Designing a nanobody against GreA

The target was the bacterial transcription elongation factor GreA: MNEEMIHEPLSGILLTPEGHAALQQELEYLTTVKRPEIADRIRESQQHGEFSEDNSELDEVKFEQAMVENRIGELKAIFGNAHILEPDNIPTDRVGIGSLVTVEDLEFSDKFEVRIVSSIESDPSRDLLSNESPMGTALYGHAPGDSVVFDTPDGKKRYKIHTITR

The starting nanobody, numbered sequentially along the chain rather than by an antibody scheme, was: QVQLVESGGGLVQPGGSLRLSCAASGFTLSSYHMYWVRQAPGKGPEWLSHMSNGGYLIKYTDSVKGRFTISRDNAKNTLYLQMNSLKPDDTAVYYCVAYSPGPRPDFYWGQGTQVTVSS

Computed backbone of the complex, before any changes:
Amino acid sequence: MNEEMIHEPLSGILLTPEGHAALQQELEYLTTVKRPEIADRIRESQQHGEFSEDNSELDEVKFEQAMVENRIGELKAIFGNAHILEPDNIPTDRVGIGSLVTVEDLEFSDKFEVRIVSSIESDPSRDLLSNESPMGTALYGHAPGDSVVFDTPDGKKRYKIHTITR
Amino acid sequence: QVQLVESGGGLVQPGGSLRLSCAASGFTLSSYHMYWVRQAPGKGPEWLSHMSNGGYLIKYTDSVKGRFTISRDNAKNTLYLQMNSLKPDDTAVYYCVAYSPGPRPDFYWGQGTQVTVSS
């Protein structure tokens, strides 16, 4: 098990299979739909600009082009530096990327689950917690039964780790 | 309908500070990747800062790193850009941009706010 983790990317980007698939779908849409659409709009705007002193339509479309191309480049860089987690390789003896962690807030006795992911995939509305968040950082590397303490703007929080699953 | 309204621009002396606001409506800011972009007269668009939808991946272009800070207030559905140590070269129209990730990604942006840095 430890030897398989040695194959992690140098950038430290580990993606869940679902996260990787979502990013692939995004890249496919940008390259096959958005990029051609923008190219057509630029061509149309250049025809208008040839007869007008006002090129605001062309400027707007070129802004969108720059943003689309920047995002495509970011996604390609992510894929060039990331590895897909195989679910069977996610350790359950300690919190790692991909871990589904059941925790208890020891002040209020609330139990809940969060999945620890890289910041690229984080989404608090879906309980996908970045390993770089205060809570994610505190949980990372700990085992079932451990308690962790971390600071928030509202004061110290004390959580107990009950289970770690996949 | 997605709508973004930038404000807080104006005239400021070199070395001064401004805080830009971007009020969002029709969507929740934390569901979108957010950007600040500027365009100076006669130049192409320049990406300045990026905050991921989760809020923990924050990036800056080198020319503003250390001087500008992106932040958001989810309760007010508002994005901010704190700009310190402003230089004449920072003179531009500043835009707030929202990017909806997922299977049909798209970009949305507002009308911009003018920032002029001049003595």

All structures and shifts in binding described here were computed, not measured.

The first candidate combined G54->A/Y56->W/P105->L, and predicted affinity fell sharply. In the starting binder, G54 had grazed the target's S122 and P124, Y56 had rested on S133 and P134, and P105 had sat against E26, Y29 and L30. The variant could not be placed on GreA with confidence, so the loss could not be traced to any one change. The starting sequence remained the working design.

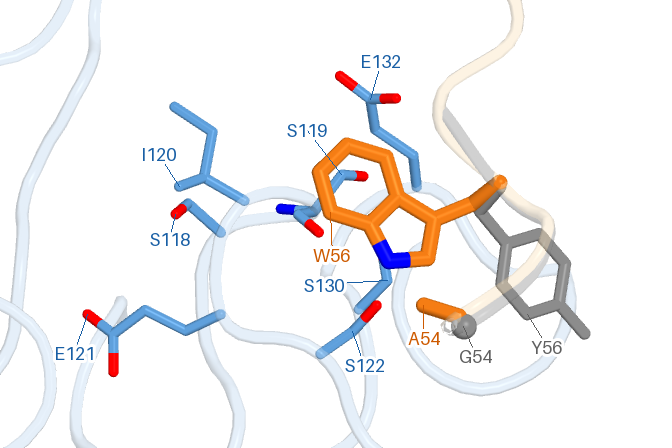
Y56->W and G54->A laid onto the earlier pose near target residues S118 to S122, with old side chains gray, new ones orange and the target's residues blue. Only one of the repeated predictions is pictured each time, with dashes for its possible hydrogen bonds; the text counts only contacts that most of the models share.

With N53->R in CDR2, predicted affinity rose. The asparagine had hardly reached the target's S122, whereas the arginine hydrogen-bonded to the S122 backbone, lay against D123 and formed a salt bridge with it. A long, positive side chain probably suited this acidic spot on the target loop. Elsewhere, the binder's W47 gained packing on A66 and M67 while its Y35 left M67. This candidate became the working design.

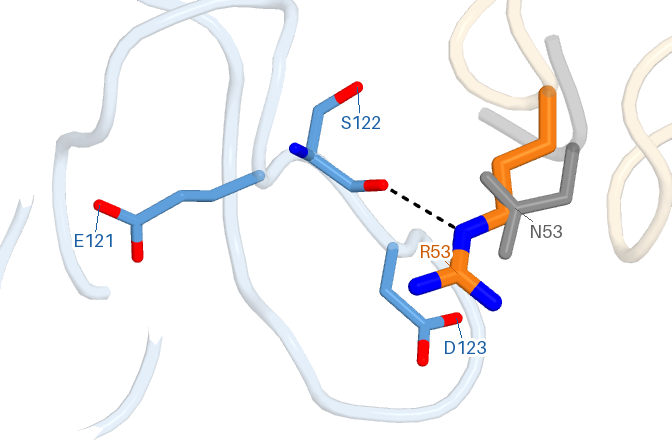
N53->R beside the target's E121, S122 and D123.

L57->Y, also in CDR2, left predicted affinity about the same. Leucine had leaned on the target's I120, and the broader tyrosine covered S119 as well. The binder's H50 gained packing on E74 and its Y56 a backbone hydrogen bond to S119, but P105 lost touch with E26 and W109 with E64. The gains and losses may have cancelled, and the change was not kept.

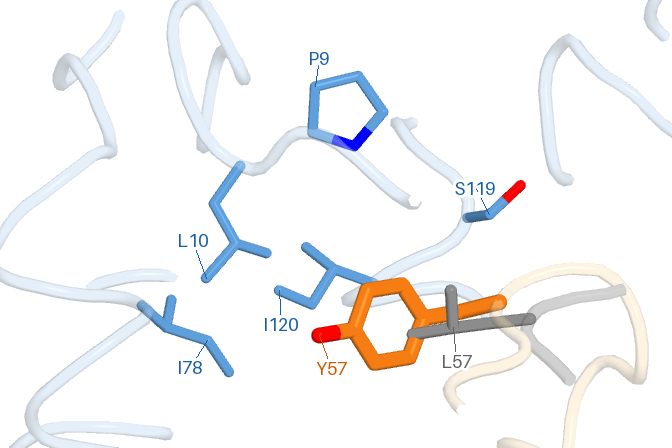
L57->Y with the target's S119, I120 and I78.

F107->Y in CDR3 performed much like the working design in silico. Either ring lay on the target's M67 and V68, a nonpolar patch with little to offer an added hydroxyl. Some neighboring contacts lapsed, including the salt bridge from the binder's D106 to K34, with no clear net cost. F107 stayed.

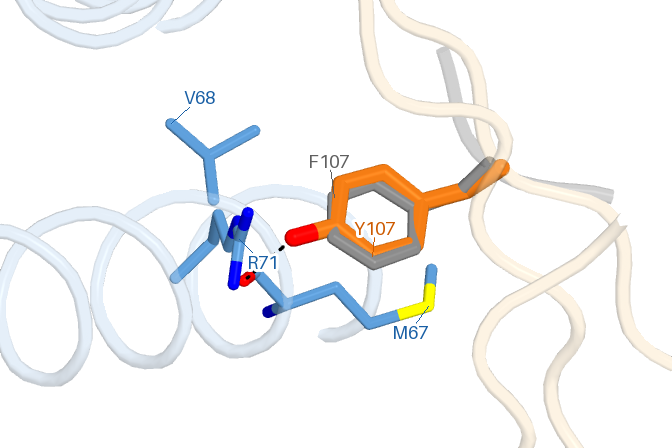
F107->Y with the target's M67, V68 and R71.

The combination G54->N/V97->L/F107->W was predicted to destabilize the complex. N54 added a hydrogen bond to the target's S122, and W107 kept the packing on M67 and V68. In CDR3, however, V97 had touched both F63 and M67, and leucine held only M67. The binder's H50 also lost a hydrogen bond to E74, and W47 left A66. A poorer fit along this target helix was a plausible cause, though no single change could be blamed, and all were discarded.

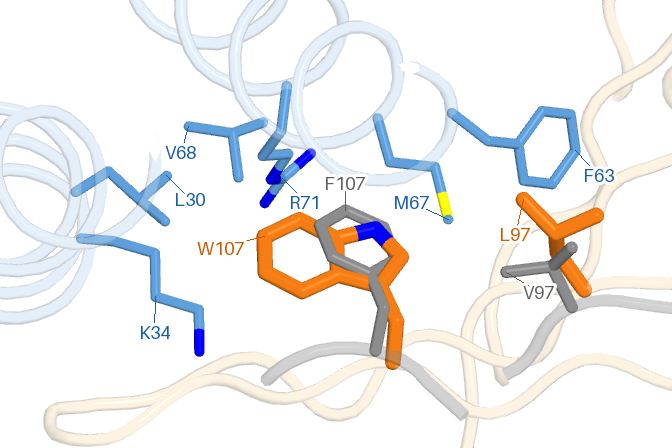
F107->W and V97->L near the target's F63, M67 and V68.

Predicted affinity was far lower for S31->R/Y35->D/S52->V, which was also set aside. The binder's S31 and S52 had only brushed the target's S125 and S119, but Y35 in CDR1 had hydrogen-bonded to E74. No reliable pose emerged. Trading that tyrosine for a short acid near a glutamate could have cost the bond and added repulsion, although this was never tested alone.

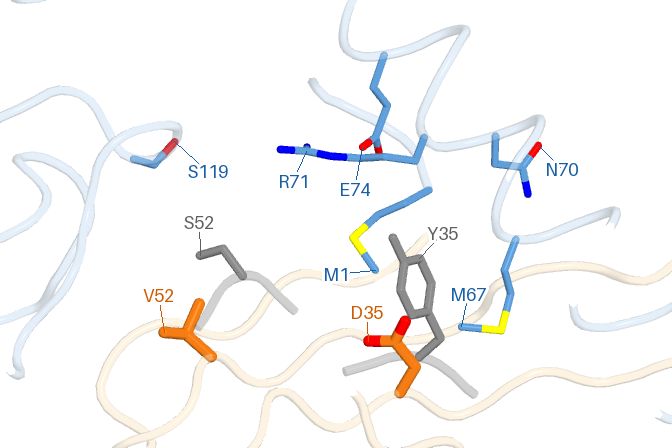
Y35->D and S52->V with the target's N70, R71, E74 and S119.

H50->K/R53->Y/Y99->G underperformed badly in silico and was dropped. Each replaced residue had made a polar contact with the target: H50 with E74, R53 with S122 and D123, and Y99 in CDR3 with E26, while also lying against R71. Tyrosine could not supply the arginine's charge, and glycine had no side chain to stand in for a ring. The variant's position on GreA was too uncertain to show which loss mattered most.

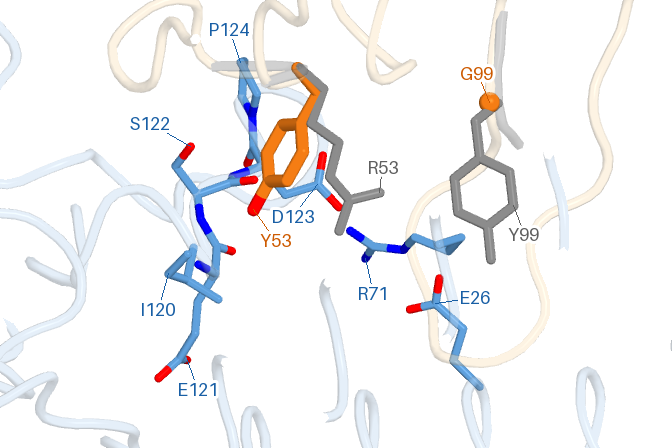
R53->Y and Y99->G laid onto the earlier pose, with the target's S122, D123, E26 and R71.

P105->W in CDR3 was predicted to stabilize the complex. Proline had packed against the target's E26, Y29 and L30, whereas tryptophan kept E26 and Y29 and reached Q25 in place of L30. The large, flat indole probably covered this helix face more fully. An unfavorable approach between the binder's D106 and the target's E64, both negative, also disappeared, while R104 slipped off Y29. W105 joined R53 in the working design.

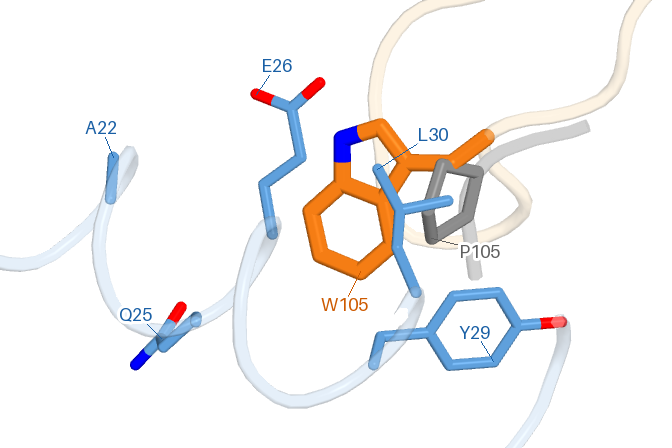
P105->W against the target's Q25, E26, Y29 and L30.

For Y32->L/H33->E/L57->Y, predicted affinity was higher. Position 32 in CDR1 made no lasting contact before or after, and H33 had only skimmed the target's R71, which the glutamate did not steadily engage. Y57 again extended the packing from I120 to S119. Since that change had been neutral alone in an earlier background, the contacts did not explain the gain. All three changes were carried into the working design.

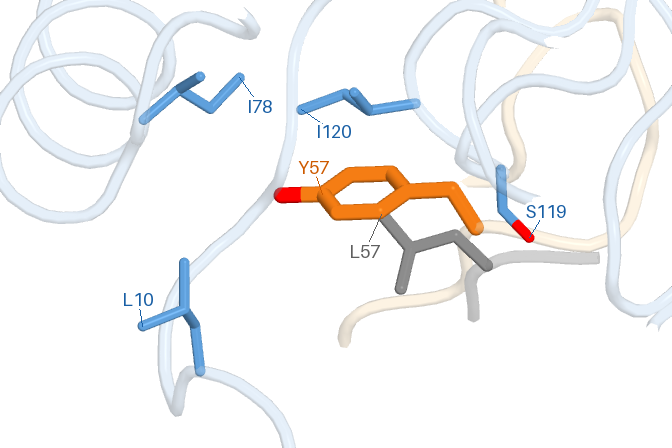
L57->Y with the target's L10, I78, S119 and I120.

G54->W/R104->M/F107->W lowered predicted affinity steeply. W54 now pressed on the target's D123 and P124, and W107 spread beyond M67 and V68 to L30, K34 and R71. M104, like the arginine before it, scarcely met Y29. More contact therefore did not mean a better prediction. Crowding by the indoles, or the loss of glycine's backbone freedom, might have been responsible, but the contacts left this open. The working design stood.

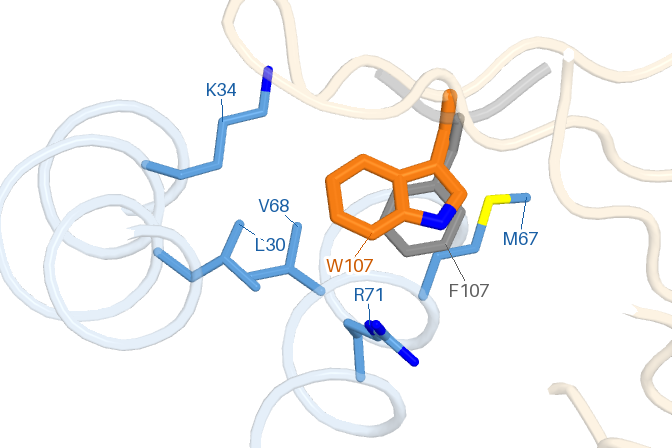
F107->W among the target's L30, K34, M67, V68 and R71.

R53->P was predicted to destabilize the complex severely, and no dependable pose was found. The arginine had been paired with the target's D123. Proline has neither its charge nor its reach and also restricts the backbone, so it may have both removed the salt bridge and distorted CDR2. R53 was retained.

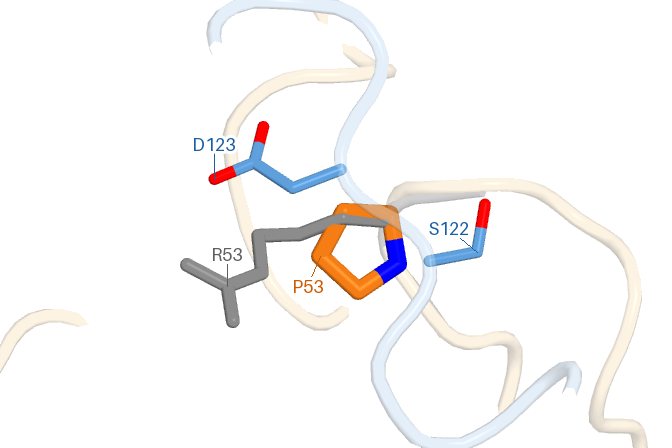
R53->P laid onto the earlier pose beside the target's S122 and D123.

After V97->I, predicted affinity was essentially unchanged. Isoleucine touched the target's F63 and M67 just as valine had. Both branch at the beta carbon, unlike the leucine that had lost F63 in an earlier combination, so that shape may have suited the site. With nothing gained, V97 stayed.

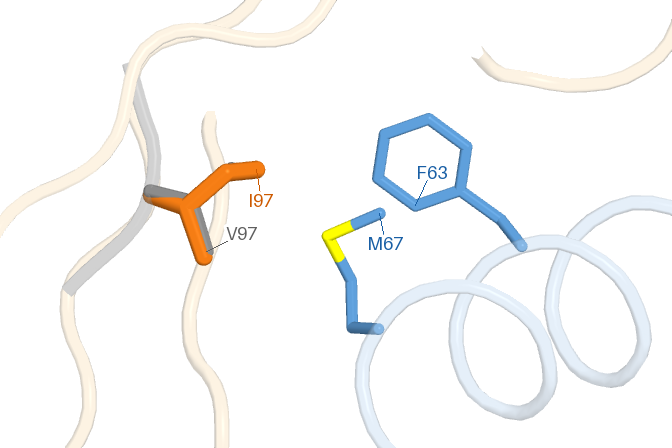
V97->I against the target's F63 and M67.

Y99->H sent predicted affinity far down and was rejected. Tyrosine had hydrogen-bonded to the target's E26 while packing against both E26 and R71, and the histidine variant had no trustworthy pose. Histidine is also aromatic and can form hydrogen bonds, but it is shorter and more polar, so it probably could not do both jobs.

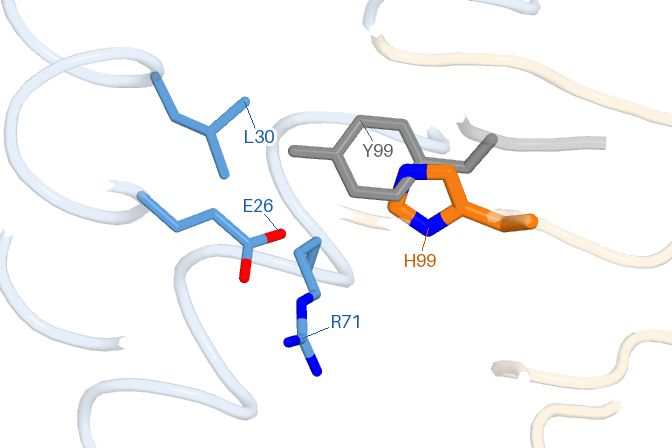
Y99->H with the target's E26, L30 and R71.

At the same position, Y99->R fell far short of the working design in silico. Arginine might in principle have paired with the target's E26, but it made no steady contact, perhaps because the positive R71 lay close by. The nanobody shifted: its Y35 left E74 for M67, and its Q39 and P45 met D59. Together with the histidine result, this suggested that the site needed tyrosine's long, uncharged ring and hydroxyl. Y99 was kept.

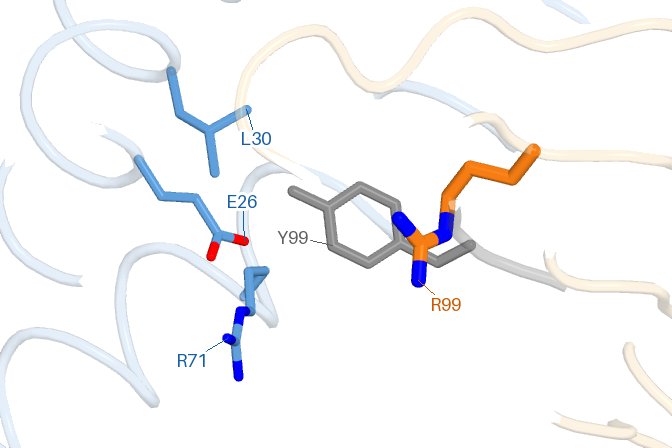
Y99->R with the target's E26, L30 and R71.

Predicted affinity dropped heavily with Y57->K. The tyrosine had covered the target's S119 and I120, whereas lysine left both and only grazed E132. The binder's Y35 and H50 also lost their packing on E74, and Y56 lost S130. Leucine and tyrosine had each been tolerated here, so the site seemed to need a bulky, uncharged surface against I120. The tyrosine remained.

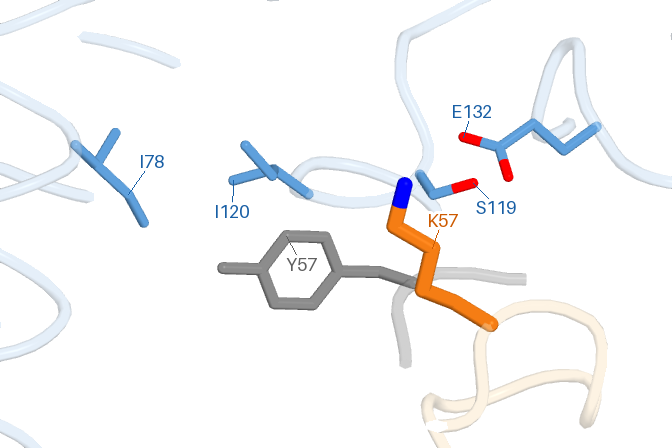
Y57->K near the target's S119, I120 and E132.

R53->N/Y57->L/W105->P, which restored the starting residues at those positions, had a much lower predicted affinity. N53 hydrogen-bonded to the target's S122 backbone but could not replace the salt bridge to D123. L57 made only glancing contact with S119, and P105 returned to L30 and gave up Q25. The result agreed with the earlier gains from R53 and W105, without separating their shares from that of Y57. The reversions were not adopted.

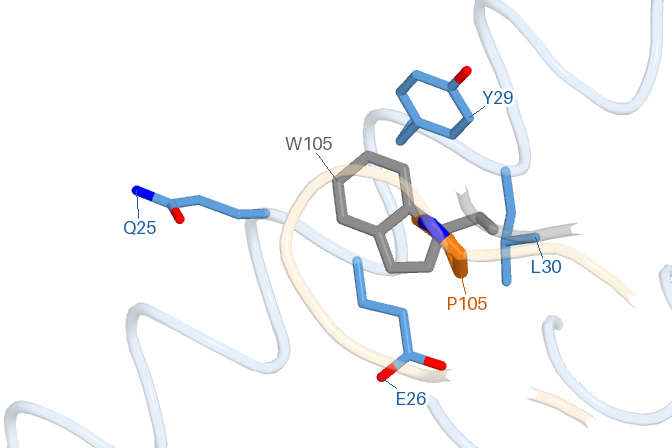
W105->P with the target's Q25, E26, Y29 and L30.

S30->L in CDR1 was predicted to destabilize the complex greatly. Serine had sat at the fringe, just touching the target's P124. Leucine packed on S133 and made a backbone hydrogen bond to S122, but the pose moved, and the binder lost its salt bridges from R53 to D123 and from D106 to K34. The new contacts apparently came at the expense of better ones, and S30 was kept.

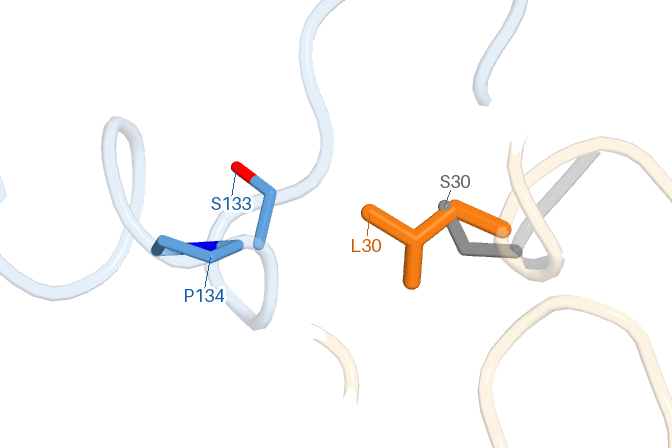
S30->L near the target's S133 and P134, with the old binder laid onto the new pose.

The best design overall carried Y32->L/H33->E/N53->R/L57->Y/P105->W. Its interface was modelled with confidence, and its predicted affinity was far higher than at the start. Its sequence was: QVQLVESGGGLVQPGGSLRLSCAASGFTLSSLEMYWVRQAPGKGPEWLSHMSRGGYYIKYTDSVKGRFTISRDNAKNTLYLQMNSLKPDDTAVYYCVAYSPGPRWDFYWGQGTQVTVSS

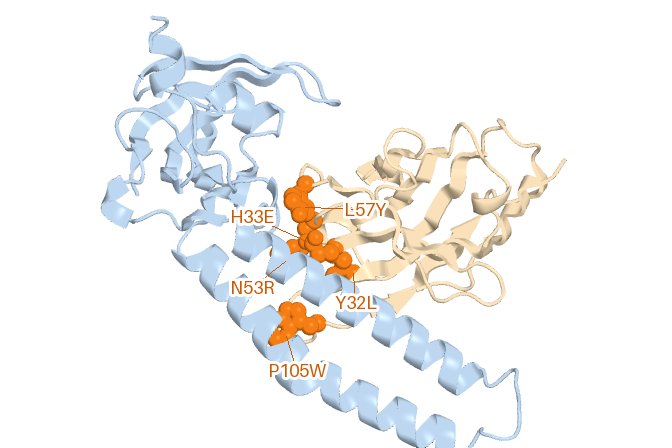
The final complex, with the target pale blue, the binder pale orange and side chains that differ from the start as orange spheres.

The predictions favored a binder that covered the target's F63, M67 and V68 with nonpolar and aromatic side chains. Framework residues V37, P45, Y95 and W109 supplied these, along with valine or isoleucine at 97 and phenylalanine or tyrosine at 107. On the helix bearing Q25, E26 and Y29, they favored tryptophan at binder position 105 and tyrosine at 99. Along the target's loops and nearby residues, they favored arginine at 53 to pair with D123, a bulky uncharged residue at 57 against I120, and the retained Y56 over S130 to P134. The binder's Y35 and H50 hydrogen-bonded to E74, and its D106 paired with K34, though that bridge had once lapsed without clear cost.

The predictions argued against histidine or arginine at binder position 99, proline at 53, lysine at 57 and leucine at 30. Replacing G54 and placing tryptophan at 107 fared poorly too, but only in combinations, so those warnings were less certain. Added bulk was no help in itself: the single changes that raised predicted affinity extended a side chain toward a chemically suitable partner while largely preserving the existing interface.